# Fitting an antibody to ribosomal protein eL31

The surface this antibody covers on eL31, a large ribosomal subunit protein from Aeropyrum pernix, spans several strands, a helix and nearby loops. The strands mix valines with arginines and lysines, while the start of the helix is acidic.

The target sequence: MPSEGTWVYVVNLRRVYWGRRTRRAIRAVRMVREFVRRHTKADEVVIDNELNNYIWSRSREKPPARVKIIVSIREEEPEEGGERIRKAVVRLAGRKLRPGRYKG

The starting antibody Fv: VH: QVQLQQSGPRLVRPSQTLSLTCAISGDSVSSDSAAWSWIRQSPSRGLEWLGRTYYRSDWYNDYAVSVKSRITVNPDTSRNQFTLQLNSVTPEDTALYYCARHDYDSFGYYFDYWGQGTLVTVSS VL: QSALTQPASVSGSPGQSITISCTGTSSDVGGWNYVSWYQQHPDKAPKVLLYEVSNRPSGVSSRFSGSKSGNTASLTISGLQAEDQADYHCSSYTYDSTWVFGGGTKLTVL

Backbone model:
Amino acid sequence: MPSEGTWVYVVNLRRVYWGRRTRRAIRAVRMVREFVRRHTKADEVVIDNELNNYIWSRSREKPPARVKIIVSIREEEPEEGGERIRKAVVRLAGRKLRPGRYKG
Amino acid sequence: QVQLQQSGPRLVRPSQTLSLTCAISGDSVSSDSAAWSWIRQSPSRGLEWLGRTYYRSDWYNDYAVSVKSRITVNPDTSRNQFTLQLNSVTPEDTALYYCARHDYDSFGYYFDYWGQGTLVTVSS
Amino acid sequence: QSALTQPASVSGSPGQSITISCTGTSSDVGGWNYVSWYQQHPDKAPKVLLYEVSNRPSGVSSRFSGSKSGNTASLTISGLQAEDQADYHCSSYTYDSTWVFGGGTKLTVL
């Protein structure tokens, strides 16, 4: 089970090109969200504007083939008796960051 | 080493546009490893982030809600600088204005370099 | 109005330790780990002391330390010195992809 912390991943987005052209950028963002849920067990995934802008940068039909992301994972207590929420916040990684687990 | 040098007028009349420039040395305004912000400081509000420009295959901006309708931050790649334009200013826009950089190559995601500051007074 | 709450002032004597709090919400201090602290001397630009809650950049004294619990981050200065007299600002990234700052804390060294 992943703990709280920060990870850097490279996500392969090539499979979005197997679907319809007009939905590729939407599917790329969805693929990033699904990747993060799978690898971190997050209940909720928040995508930073910079990452979203990067995925859409050329057109909705031409997302990048892969993207490097920083994922910060936190567990939050319920406010009014709801379930404990595991949140992942995701932003675009700079080119020089190496993939892996980080504490910062 | 990165250095940020600010310039621009220090007195602006109400309803006019405040324009400031931040010249960059030691880095490129089009670096895909950085983003370029304007931050202002006043006695009543403290530090206030206004907005940024950054390059990720194309140019993008993010702006604080409080100024979003009046602000533009533009890069100038030929001069390696970026500018602030704040339209329709009032005396409440009187503040010390800073430009600043943040770097995506670190996890900190903090403002690592600041300009020297430009005190802008808005009065008639 | 600042989005993050800091005490307006704190004071301490040389050699003592002091702590400055910074309280936000689950969508900034509590939701992100991108909490930073800046020291600002009169007539100077802010200078980063801590980033990502507790990390020190090269050249920052180990007398500065940071922590976070829930929606509150803390800056602790140990072995207080005269040159620590300054304003201290906290900041956090937000879920809206913006930055917010605290109102600032004036530290007086007695």

Numbering is sequential along each chain, and antibody residues are marked heavy or light. Every structure and binding outcome here comes from prediction rather than experiment. Each step alters the current lead, the best design so far.

## The loops over the strands

What happens when heavy F107N and Y109D join light Y34W and N55T? Heavy F107 rests against target T6, V8, I70, L97, Y102 and G104. Heavy Y109 and light Y34 meet target R91, and light N55 grazes target G104.

Predicted binding is essentially unchanged, so the starting design stays. Heavy N107 keeps only target I70 and Y102, while heavy D109 forms a salt bridge with target R91. Light W34 covers target S72, V89 and R91, and light T55 settles against target G104. Gains may offset losses.

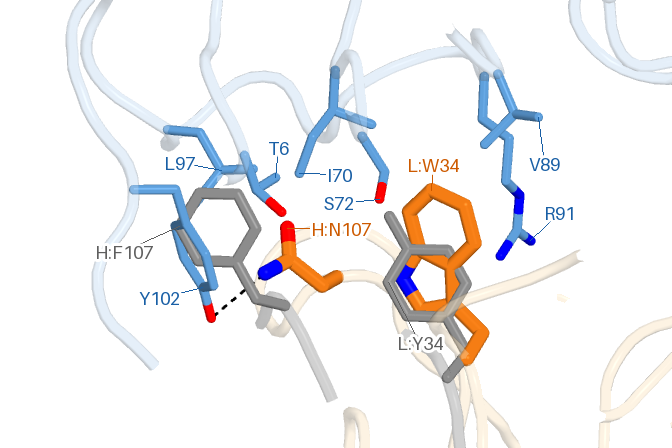
Heavy F107N and light Y34W near target I70, R91 and Y102, with old side chains gray, new ones orange and target residues blue. Only one of the repeated predictions is pictured each time, with dashes for its possible hydrogen bonds; a bond that most other predictions lack is treated as absent in the text.

How do light S27D, N33D and S36T fare? Only light N33 engages the target, hydrogen-bonding to its S72.

The calculation shows no real preference, and the changes are dropped. Light D33 pairs with target R74 instead, perhaps an even trade of polar contacts.

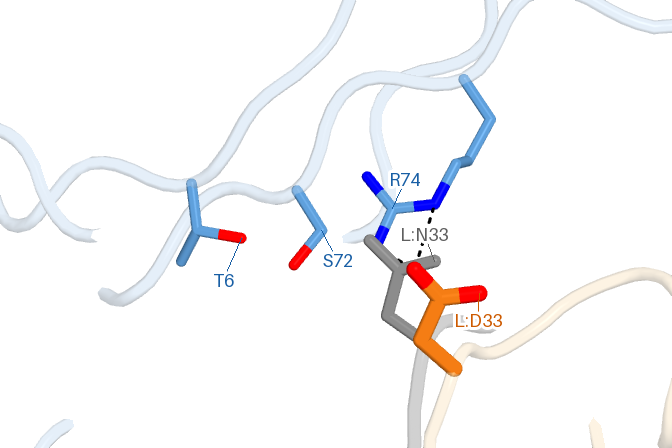
Light N33D with target T6, S72 and R74.

What if light N33D comes with light G31A, where the glycine brushes target R74, E76 and V89?

Predicted binding is slightly reduced. The salt bridge reappears, and the backbone of light A31 hydrogen-bonds to target R74. These contacts do not explain the decline, though the loop may need glycine's flexibility.

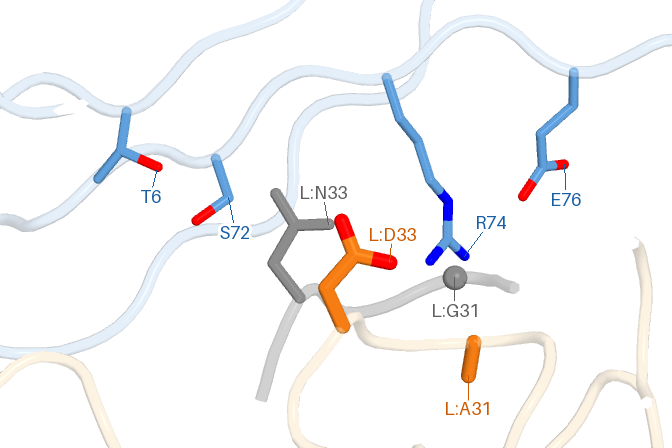
Light N33D and G31A with target S72, R74 and E76.

And light G31S alone, replacing that same glycine?

It is slightly disfavored. The serine hydrogen-bonds to target K87, but light N33 loses its bond to target S72. Both replacements suggest that even a small side chain disturbs this loop.

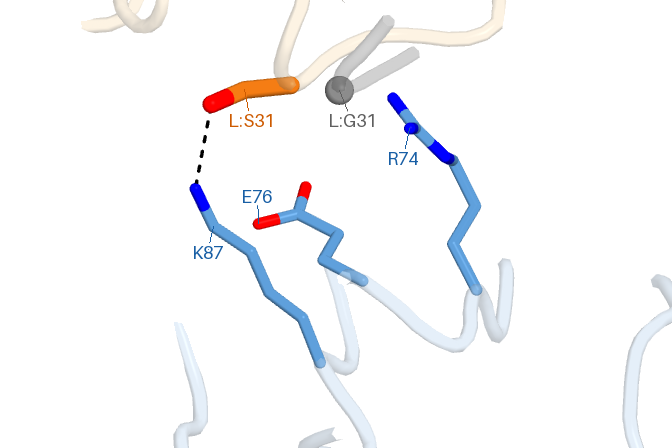
Light G31S with target R74, E76 and K87.

What about heavy S106Y with light W99Y? The serine just reaches target R91, and the tryptophan has no lasting target contact.

The calculation slightly disfavors the pair. Heavy Y106 bonds to target R91 through its backbone, while light N33 again lets go of target S72. The added ring appears to find no partner.

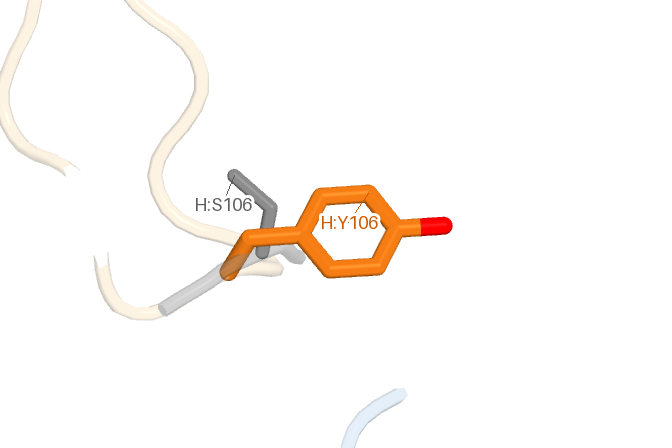
The heavy S106Y change.

## The edges of the site

What comes of heavy D58K with light N33D, S36T, E52Y and D96Y? Light N33 bonds to target S72, light E52 skims target T6 and G104, and light D96 grazes target N49. The other two hold no consistent contact.

Predicted binding is improved, and this becomes the current lead. Light Y52 lies against target T6 and hydrogen-bonds to it and to target S72. Light D33 pairs with target R74, and heavy K58 reaches target S57. Light N33D and S36T brought no gain in an earlier combination, so the tyrosine may help by taking over the bond that light N33 gives up. No single change can be credited, however.

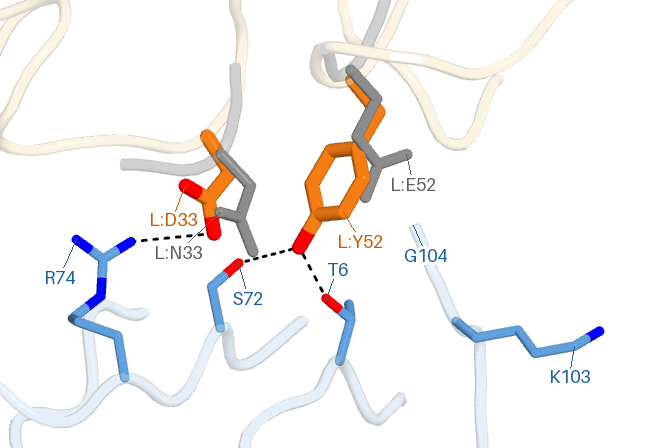
Light E52Y and N33D with target T6, S72, R74 and K103.

## In and behind the contact loops

How does the current lead respond to heavy R101K, H102Q and Y109W plus light T94D and Y96S? Only heavy Y109 has steady partners, hydrogen-bonding to target E50 and leaning on target R91.

The set is favored by the calculation, and all five changes carry forward. Heavy W109 gives up the hydrogen bond but stays against target R91, and the salt bridge to target E50 passes from heavy R52 to heavy R56. A broader ring may suit arginine's flat charged group, though the other changes could contribute by shaping the loops.

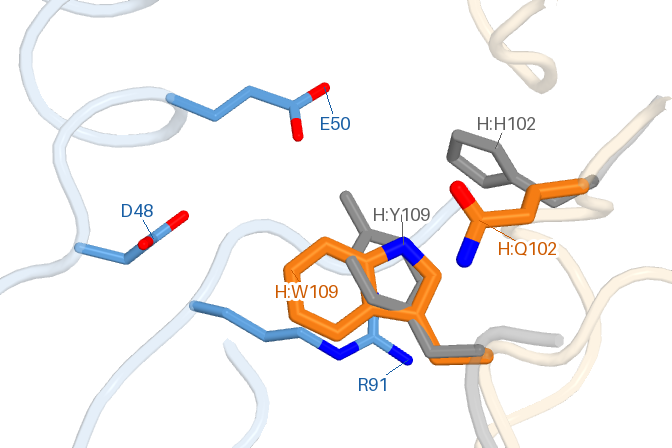
Heavy Y109W and H102Q with target D48, E50 and R91.

What follows from heavy K101R with light R56K, neither position being in regular contact with the target?

Predicted binding is about unchanged. Elsewhere, light W32 gains contact with target R91 and heavy Y54 loses a hydrogen bond to target N53, possibly balancing out.

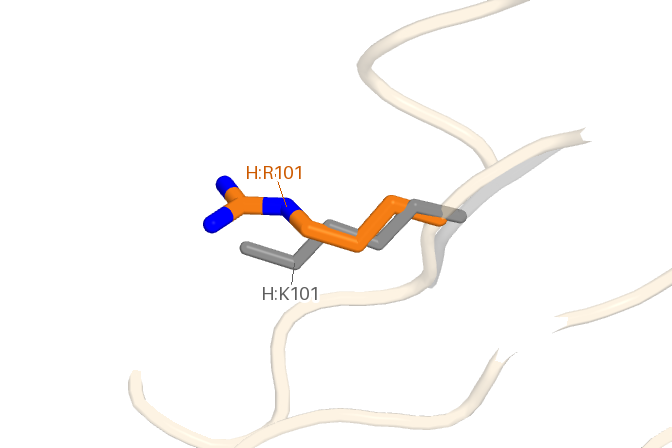
The heavy K101R change.

What does heavy K101R do by itself at this noncontacting position?

Again the calculation is indifferent. Light W32 and N55 pick up target R91 and G104 respectively, but the arginine finds no target partner. Either positive residue seems to serve.

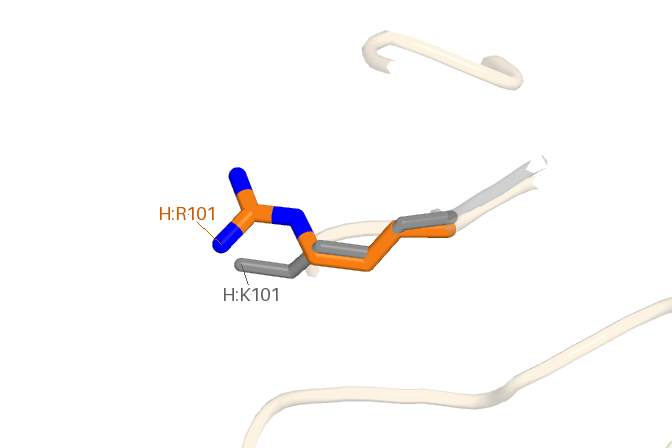
A close view of heavy K101R.

And light R56K by itself, likewise off the contact surface?

This leaves predicted binding level, and the current lead stands. The lysine keeps the charge and stays clear of the target, which may be why contacts shift elsewhere to no net effect.

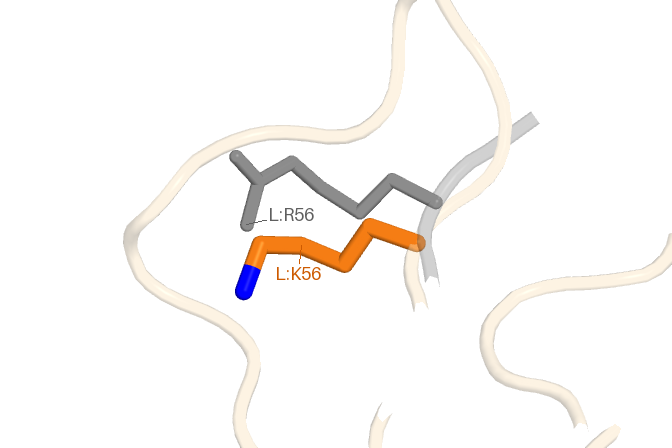
The light R56K change.

What if light R56K is paired with light D94T, restoring the original threonine? Neither outgoing residue holds on to the target.

Predicted binding is slightly improved, and both changes enter the current lead. Neither makes a lasting contact, but light W32 regains target R91. That also happens in steps with no gain, so contacts alone do not explain this one. Since light R56K alone is neutral, the threonine probably helps, at least alongside the lysine.

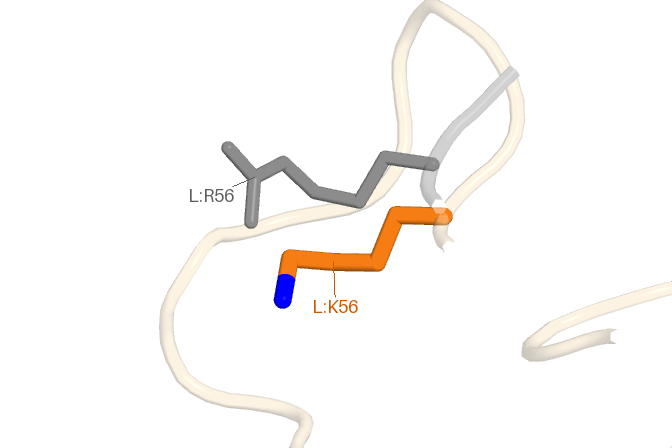
A close view of light R56K.

## The end of the helix

How do heavy S57E and K101R fare with light S91T? Heavy S57 lightly touches target Y54, S57 and R58, while the others sit back from the target.

The combination is slightly disfavored. Heavy E57 lies against target S57 and R58, but heavy Y60 loses its contact with target S57. The longer side chain may crowd its neighbor.

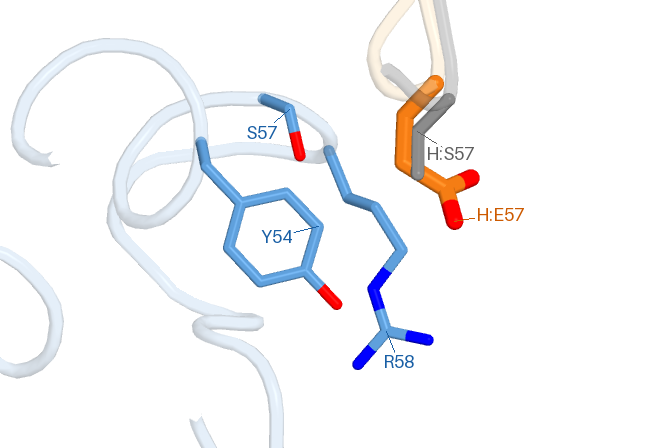
Heavy S57E with target Y54, S57 and R58.

What about a shorter acid in place of that serine, heavy S57D, with light K56R away from the contacts?

Predicted binding is slightly reduced, although the aspartate hydrogen-bonds to target S57 and forms a salt bridge with target R58. Those bonds may not repay the cost of stripping water from a charge.

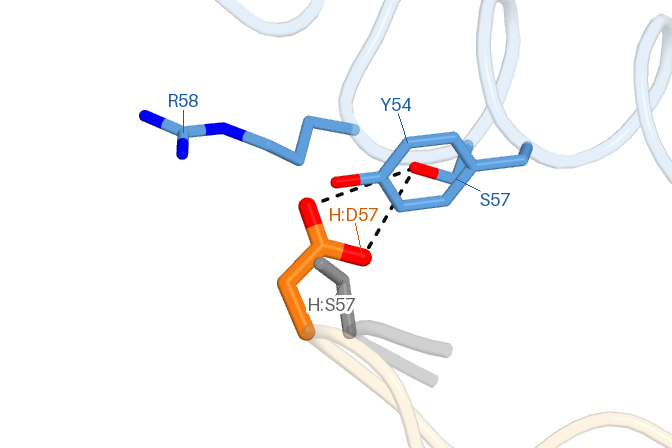
Heavy S57D with target Y54, S57 and R58.

How does heavy S57E behave alongside heavy Q102H and light K56R, two positions without firm target contacts?

The calculation slightly disfavors this too. The glutamate again meets target S57 and R58. An acid at heavy 57 is common to these three steps and is the likely cause, though it is never tested alone.

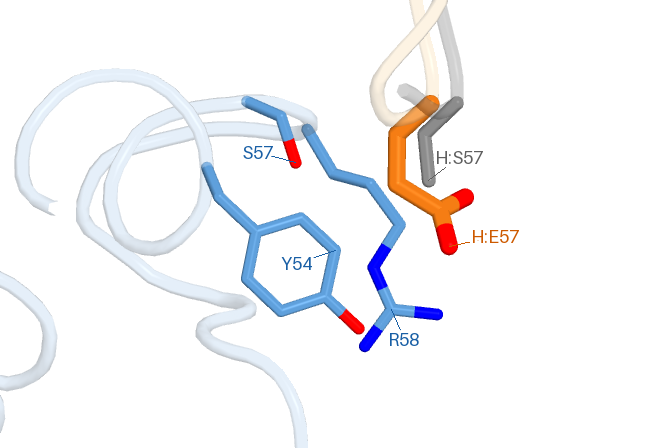
Heavy S57E beside target Y54, S57 and R58.

## What this surface asks of a binder

The best design overall carries heavy D58K, R101K, H102Q and Y109W, with light N33D, S36T, E52Y, R56K and D96S. Its predicted binding is greatly improved over the start, and its interface is modelled with confidence.

Its sequence: VH: QVQLQQSGPRLVRPSQTLSLTCAISGDSVSSDSAAWSWIRQSPSRGLEWLGRTYYRSKWYNDYAVSVKSRITVNPDTSRNQFTLQLNSVTPEDTALYYCAKQDYDSFGWYFDYWGQGTLVTVSS VL: QSALTQPASVSGSPGQSITISCTGTSSDVGGWDYVTWYQQHPDKAPKVLLYYVSNKPSGVSSRFSGSKSGNTASLTISGLQAEDQADYHCSSYTYSSTWVFGGGTKLTVL

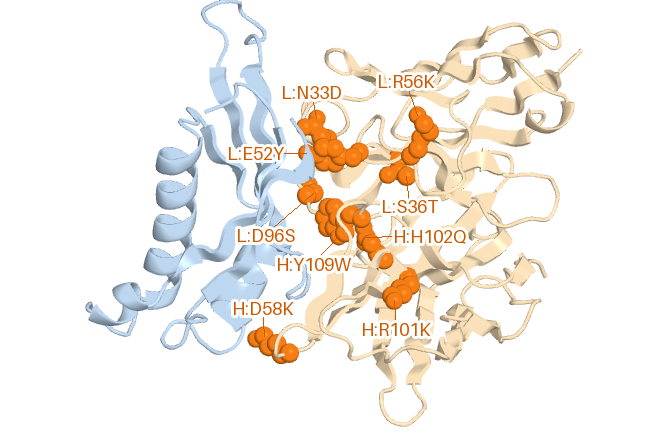
The whole final complex, with the target pale blue, the binder pale orange and changed side chains as orange spheres.

Over the strands, the predictions favor aromatic side chains. Heavy W109 and light W32 and Y34 gather around target R91, heavy F107 covers target T6 and Y102, and light Y95 rests on target V46. Light Y52 offers both a ring and a hydrogen-bonding group near target T6 and S72.

Around them, the favored design matches charges and polar groups. Light D33 pairs with target R74, heavy D32 with target R95, and heavy R52 with target E50. Heavy Y54, Y60 and Y104 line the helix, light Y93 and S97 hydrogen-bond to target D48, and heavy D105 bonds to the backbone of target R95 and K96. Many of these positions are never varied, so their roles rest on the modelled structure.

The predictions lean mildly against replacing light G31, against an acid at heavy 57, and against heavy S106Y combined with light W99Y. Each adds a contact without improving predicted binding, so a new contact is best judged together with what it may cost nearby.